# Side-chain changes in a minibinder against a histidine phosphatase family protein

The target, a histidine phosphatase family protein from the Terrabacteria group: MATLHLVRHGESEWNLAGRVQGQSPEAGALTPRGLDQAAGAAALLAQRNPRAEAIFSSDLPRARQTADVIAAALGLPVREDPRLREQDLGCLEGLRLADPLGEGVVHDEIERLWREPWRRPGDGESITDLYERIHGTLKEYAGQGRELILVAHGGPVRVAMTTADPRLREPVPRVAVGNATVTTVDH

The starting binder, 64 residues long: MAVKDDEKLIEKIIIRTEDDPDNPLEIEIYEGEDNIGAVIIKKGKNVVRIEGFAENPYVIIELP

In silico complex, binder last:
Amino acid sequence: MATLHLVRHGESEWNLAGRVQGQSPEAGALTPRGLDQAAGAAALLAQRNPRAEAIFSSDLPRARQTADVIAAALGLPVREDPRLREQDLGCLEGLRLADPLGEGVVHDEIERLWREPWRRPGDGESITDLYERIHGTLKEYAGQGRELILVAHGGPVRVAMTTADPRLREPVPRVAVGNATVTTVDH
Amino acid sequence: MAVKDDEKLIEKIIIRTEDDPDNPLEIEIYEGEDNIGAVIIKKGKNVVRIEGFAENPYVIIELP
Repeated sequence: MATLHLVRHGESEWNLAGRVQGQSPEAGALTPRGLDQAAGAAALLAQRNPRAEAIFSSDLPRARQTADVIAAALGLPVREDPRLREQDLGCLEGLRLADPLGEGVVHDEIERLWREPWRRPGDGESITDLYERIHGTLKEYAGQGRELILVAHGGPVRVAMTTADPRLREPVPRVAVGNATVTTVDH
Repeated sequence: MAVKDDEKLIEKIIIRTEDDPDNPLEIEIYEGEDNIGAVIIKKGKNVVRIEGFAENPYVIIELP
């Protein structure tokens, strides 16, 4: 029996700025609000899931900072796993989701990638690439038969929750969760 | 494990599709202190629990 608690990182600087983050090294760290959100997730995990055995985190700073807050509260070590990273959004990284004219061209292109999961944003990852990376990673963690906390990002949550199969070119319907929410899956 | 003893169900939505009528999508919304406490999503054997104390207590689920 394995239980995985998938945590979306707290609010980051680029969440607040409305910029596409992906794996950009410039995406920055948690905002003060993001740190408070991480503390809320830590308290929730300590109260309702006291048997969690370890924390693994995306190595992107916003995820690692979230994991560090949780680790301090739970007394658990953090181990980084780059396989938990957000989708590499390639040429879209850093772009504003809404333009000054309010048309949302970048947002529409992001949603197109989810409808057409074989497409890559430049030299980045397709949704199919993300799906395969995350599902392979979660399967490995579930195979350990432990209760684990995995700190990651919105894209990983969406592919983890979907019943669509992007390898068959199926669109992946939107699933979005707030910053620092905890999504729990039993295996 | 999906539902905690101190949680109160607010809303339950059952969505059946013709292509998989024996495995409806079930969405349960549980009360929290000031807002939604948990959302539980069920389809067939798959059960997912979403929760958080966040000031952004939302879940968006697009139907296929």

The site combined strands and loops of the target, from Pro173 to Asp186, with helical surfaces bearing Gly40, Leu44, Arg48 and Met161. The binder's fourth strand made backbone hydrogen bonds with target Val182 and Thr184, while its fifth strand and flanking loops paired with target Arg174, Ala176 and Gly178.

Every structure and effect described here was computed, not measured. Each candidate was compared with the baseline, the best design up to that point.

## V47Y/I50V

This candidate came out behind in the prediction. Both changes lay in the binder's fourth strand, where Val47 had grazed target residues 184 to 186 and Ile50 had packed against target Met161, Val177 and Thr183. The variant could not be placed reliably. Valine may have underfilled that largely nonpolar patch, or tyrosine may have been too bulky at its edge.

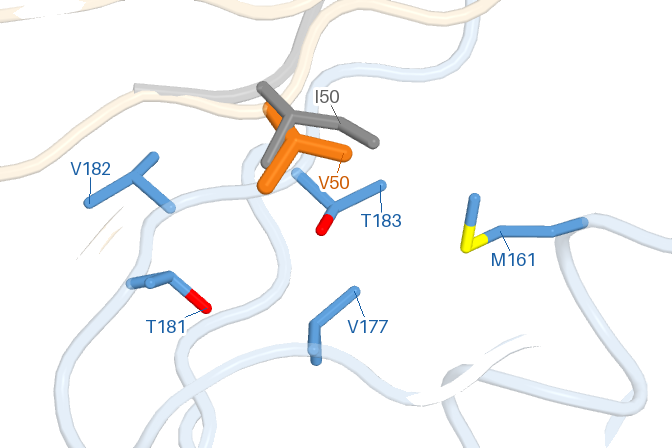
I50V beside target Met161, Val177 and Thr183, with the old side chain in gray, the new one in orange and target residues in blue. Only one of the repeated predictions is pictured each time, with dashes for its possible hydrogen bonds; the text counts only contacts that most of the models share.

## V47E/E55P

Computed binding went down sharply. Neither binder Val47 nor Glu55, a loop residue brushing target Arg33, had made much contact, and the new binding mode was uncertain. Glutamate at 47 might have been repelled by target Asp186, while proline might have distorted the loop.

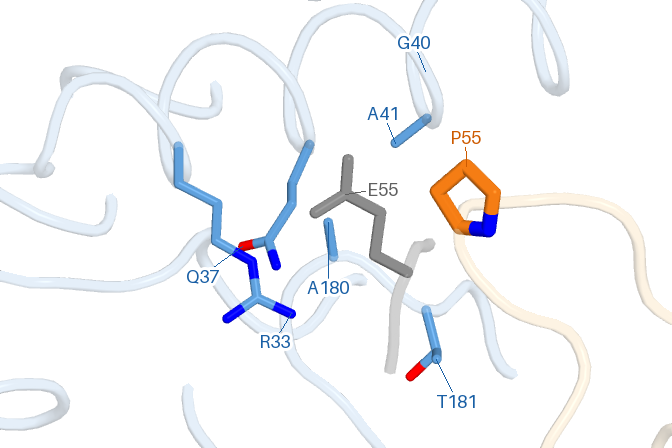
E55P laid onto the earlier design's pose, near target Arg33, Gln37 and Gly40.

## E51D/F53W

The pair produced a large predicted loss. In the fourth strand, binder Glu51 had packed against target Leu44, formed a salt bridge with Arg48 and hydrogen-bonded to the Val182 backbone. Binder Phe53 had rested on target Gly40. No dependable pose emerged, but aspartate has less reach than glutamate, and tryptophan may have been too large to lie against the helix.

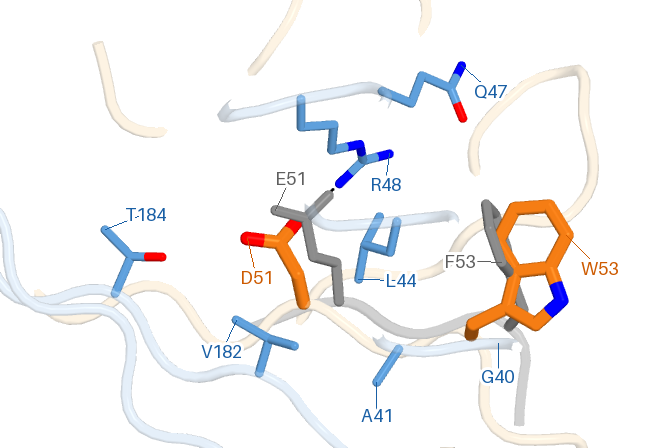
E51D and F53W with target Gly40, Leu44, Arg48 and Val182.

## Y58S/E62F

This candidate badly underperformed in silico and had no convincing placement. On either side of the fifth strand, binder Tyr58 and Glu62 had packed against target Gly178 and Arg174, respectively, and paired with their backbones. Serine gave up a broad ring and phenylalanine removed a negative charge beside an arginine, so either could have been responsible.

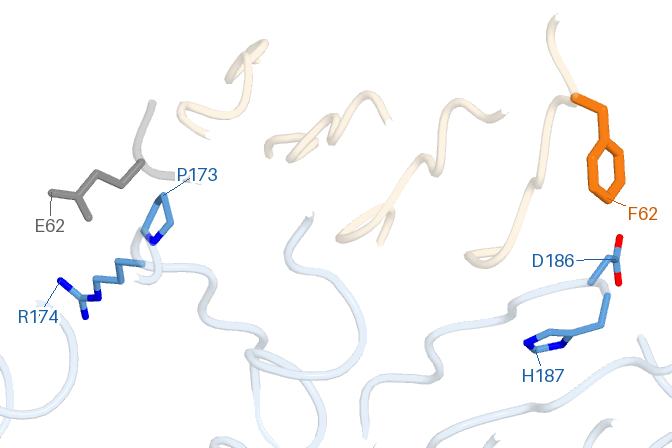
E62F laid onto the earlier design's pose, near target Pro173 and Arg174.

## K4Y/G37I/I60E

Computed binding went up, and this candidate became the baseline. In the binder's fifth strand, Glu60 kept the backbone hydrogen bond that isoleucine had made with target Ala176, and added packing and a salt bridge with target Arg174. In the opening loop, Tyr4 packed against target Arg48 as lysine had, but also hydrogen-bonded to its backbone and removed a positive charge from its vicinity.

Binder position 37, in the third strand, made no consistent contact before or after. Better charge matching probably helped, although the three contributions could not be separated.

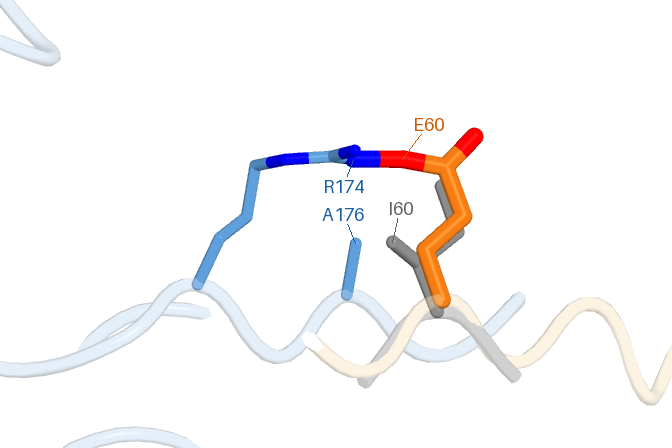
I60E with target Arg174 and Ala176.

## N46V/V47P/E62P

These changes came out far behind in the prediction, leaving the pose unresolved. Binder Asn46 and Val47, in the fourth strand, had only skimmed target Thr163 and Thr184, whereas Glu62 had packed against target Pro173 and Arg174 and hydrogen-bonded to the latter's backbone. Proline lacks an amide hydrogen and restricts backbone shape, so it plausibly disturbed strand pairing at either position.

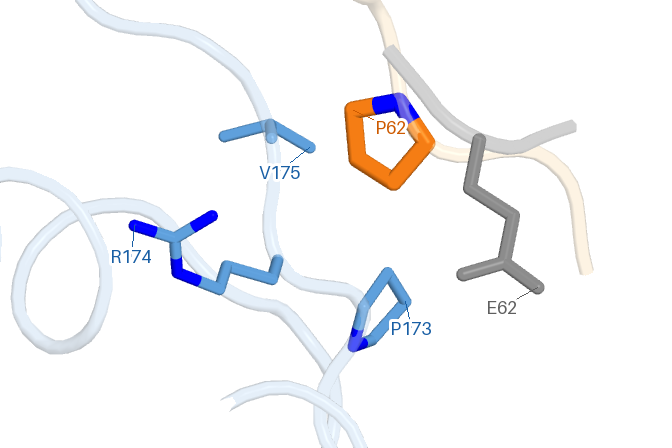
E62P with target Pro173, Arg174 and Val175.

## N46R/F53H

The result was a predicted gain, and both fourth-strand changes were carried forward. Where asparagine had hardly reached target Thr163, binder Arg46 hydrogen-bonded to the backbone of target Ala160 and Met161. Arginine's long, donor-rich side chain suits the exposed carbonyls near the end of a helix.

Binder His53 preserved the packing on target Gly40 and added a hydrogen bond to its backbone, which a phenylalanine ring cannot supply. Together, these bonds apparently outweighed the loss of packing between binder Asn56 and target Gln37.

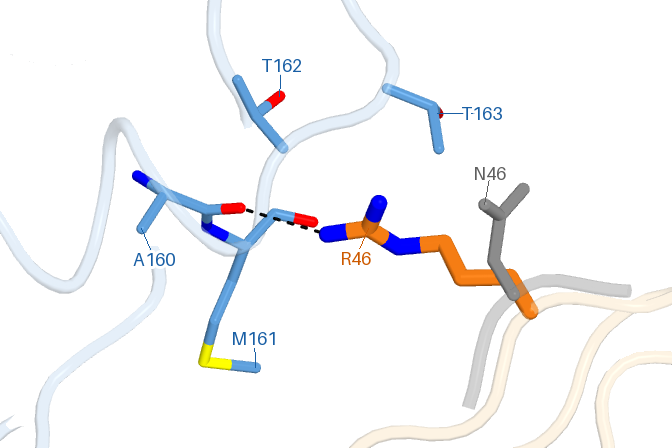
N46R with target Ala160, Met161, Thr162 and Thr163.

## R46M/R49H

This candidate underperformed the baseline in silico. Binder Met46 lost arginine's hydrogen bonds and made only glancing contact with target Met161. Further along the strand, His49 kept the backbone bond to target Thr184 and removed a like charge near target Arg48, yet binder Asp6 and Glu7 lost their salt bridges to that arginine. Any relief from repulsion seems to have been too small to offset the missing polar contacts.

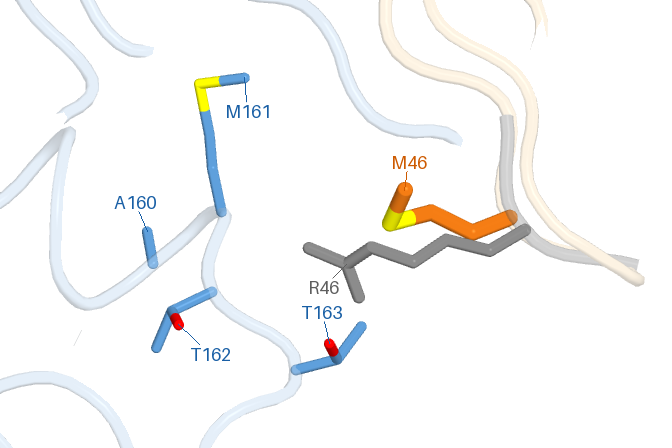
R46M with target Ala160, Met161, Thr162 and Thr163.

## N56H/E60Q

Predicted binding fell steeply. Histidine at binder loop position 56 packed against target Gln37 more fully than asparagine had. Binder Gln60 retained the backbone bond to target Ala176 but, being neutral, lost the salt bridge to Arg174. Binder Glu62 also lost its hydrogen bonds to target Arg174, and binder Ile50 its packing on target Val177. The pattern suggested that the charge at 60 helped secure this side of the interface, though His56 may have shared the blame.

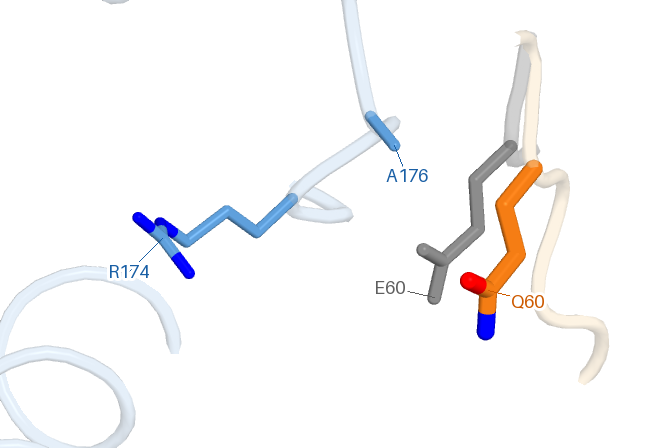
E60Q with target Arg174 and Ala176.

## E33K/P57M

A large predicted gain made this candidate the new baseline. Neither original binder residue had held a steady contact. Lys33, in the second strand, now brushed target Gln47, and Met57, in a loop, brushed target Thr181, while binder Asn56 regained its packing on target Gln37. Such modest contacts did not explain the size of the effect. Replacing proline may have let the loop settle better, but that change was not tested alone.

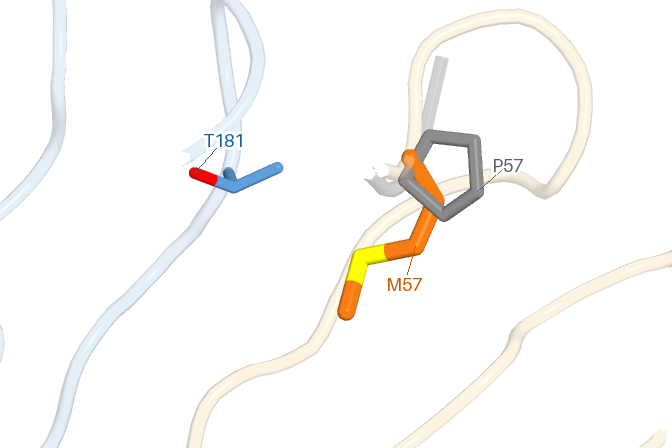
P57M with target Thr181.

## I50A/E51N/E60R

This combination came out well behind in the prediction, with no trustworthy pose. Alanine removed most of the binder side chain that had lain against target Met161, Val177 and Thr183. Asparagine shortened the neighboring one, which had packed on target Leu44. Arginine at binder position 60 put a positive charge where glutamate had paired with target Arg174. Lost packing and charge repulsion were both plausible causes.

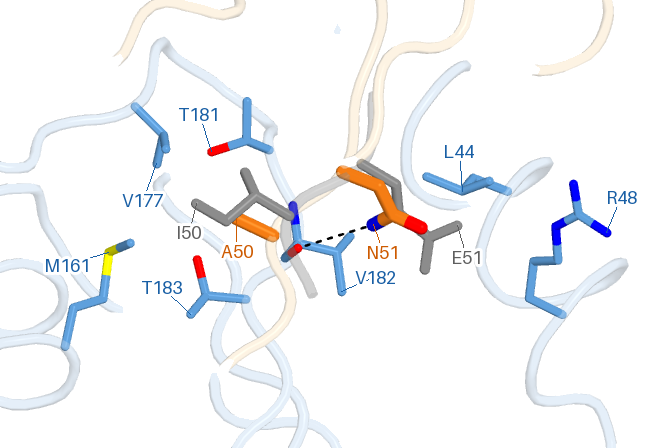
E51N and I50A with target Leu44, Met161, Val177 and Thr183.

## E7D/V47I

Computed binding was essentially unchanged, and the baseline stayed. Binder Asp7, in the opening loop, kept glutamate's salt bridge to target Arg48, while Ile47 remained peripheral, just touching target Thr184. Binder Asp6 lost its salt bridge to target Arg48, but binder Ile36 and Glu51 gained packing there, and binder Asp34 hydrogen-bonded to target Gln47. These conservative changes appeared to trade contacts evenly.

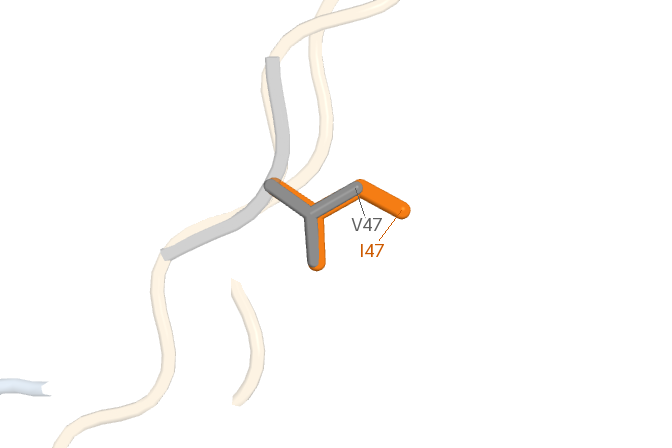
V47I, with no target residue close enough to be drawn.

## K33D/V48I/E62L

The candidate showed a predicted loss. Binder Asp33 gave up lysine's light contact with target Gln47, while Ile48, in the fourth strand, packed on target Met161 and Val185 as valine had. Binder Leu62 kept its backbone pairing and packing with target Arg174, but lost a further hydrogen bond there and the packing on Pro173.

Elsewhere, binder Asn56 exchanged a hydrogen bond to target Asn179 for one to Gln37, binder Val47 paired with target Asp186, and binder Ile61 packed on target Val175. These additions did not compensate, perhaps because position 62 needed a polar side chain or position 33 disfavored an acid.

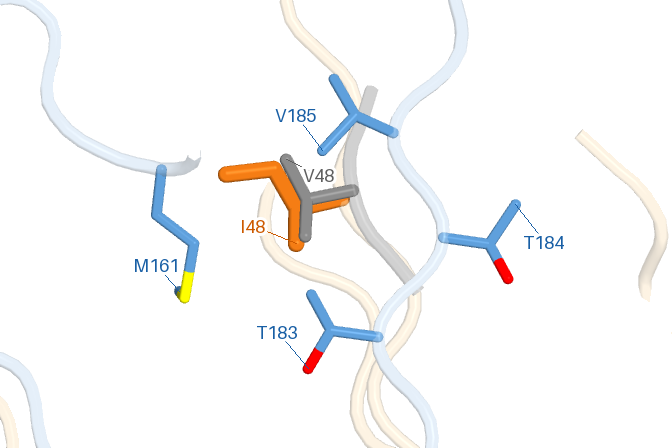
V48I with target Met161, Thr183 and Val185.

## E51P/I61L

Computed binding dropped heavily, and no reliable complex was obtained. Binder Glu51 had packed on target Leu44 and paired with the Val182 backbone, whereas Ile61, in the fifth strand, had scarcely met target Arg174. Proline in the middle of a paired strand seemed the likelier culprit, although leucine could not be cleared.

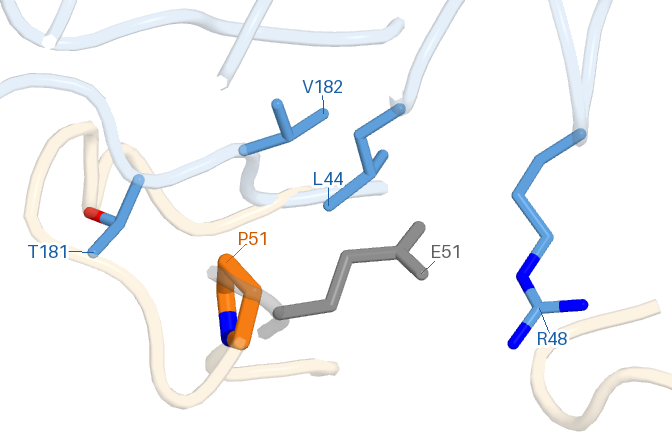
E51P laid onto the earlier design's pose, near target Leu44, Arg48 and Val182.

## D34T/E51D

This pair came out behind the baseline in the prediction. Threonine at binder loop position 34 grazed target Gln47 just as aspartate had. Binder Asp51 kept both the packing on target Leu44 and the backbone bond to Val182, and binder Arg46 gained packing on target Thr163. The contacts therefore offered no clear explanation, although aspartate generally favors strands less than glutamate does.

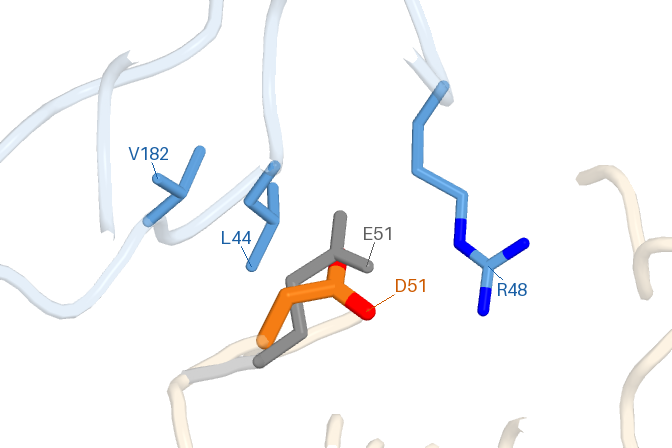
E51D with target Leu44, Arg48 and Val182.

## The resulting design

The best design overall carried K4Y/E33K/G37I/N46R/F53H/P57M/I60E. It far outperformed the starting binder in silico, and its interface was predicted with confidence.

Its sequence: MAVYDDEKLIEKIIIRTEDDPDNPLEIEIYEGKDNIIAVIIKKGKRVVRIEGHAENMYVEIELP

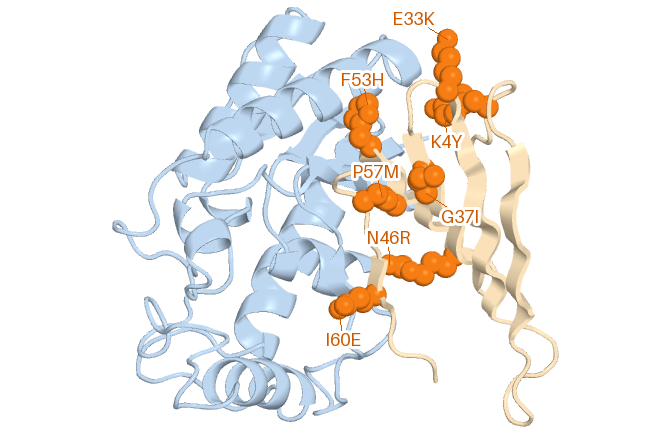
The whole final complex, with the target in pale blue, the binder in pale orange and side chains that differ from the start as orange spheres.

## What this target wants from a binder

The predictions favored intact backbone pairing, joining binder positions 49 and 51 to target Thr184 and Val182, and binder positions 58, 60 and 62 to target Gly178, Ala176 and Arg174. Between these lay nonpolar packing, with binder Val48 and Ile50 against target Met161, Val177 and Val185. Binder Glu51 covered target Leu44, and Tyr58 lay over target residues 176 to 178.

Around that core, the better-predicted designs met the target's arginines with acids: binder Glu60 and Glu62 beside Arg174, and binder Asp6 and Glu7 beside Arg48. They also offered hydrogen bonds to the target's backbone through binder Tyr4, Arg46 and His53. Binder Lys33 and Met57 accompanied the one large predicted gain, for reasons that remained unclear.

The predictions disfavored candidates with proline in or near the pairing strands, smaller side chains at binder positions 50, 51 or 58, methionine at 46, or loss of the acid at 60 or 62. Because changes always came in groups, these preferences are inferences about individual positions.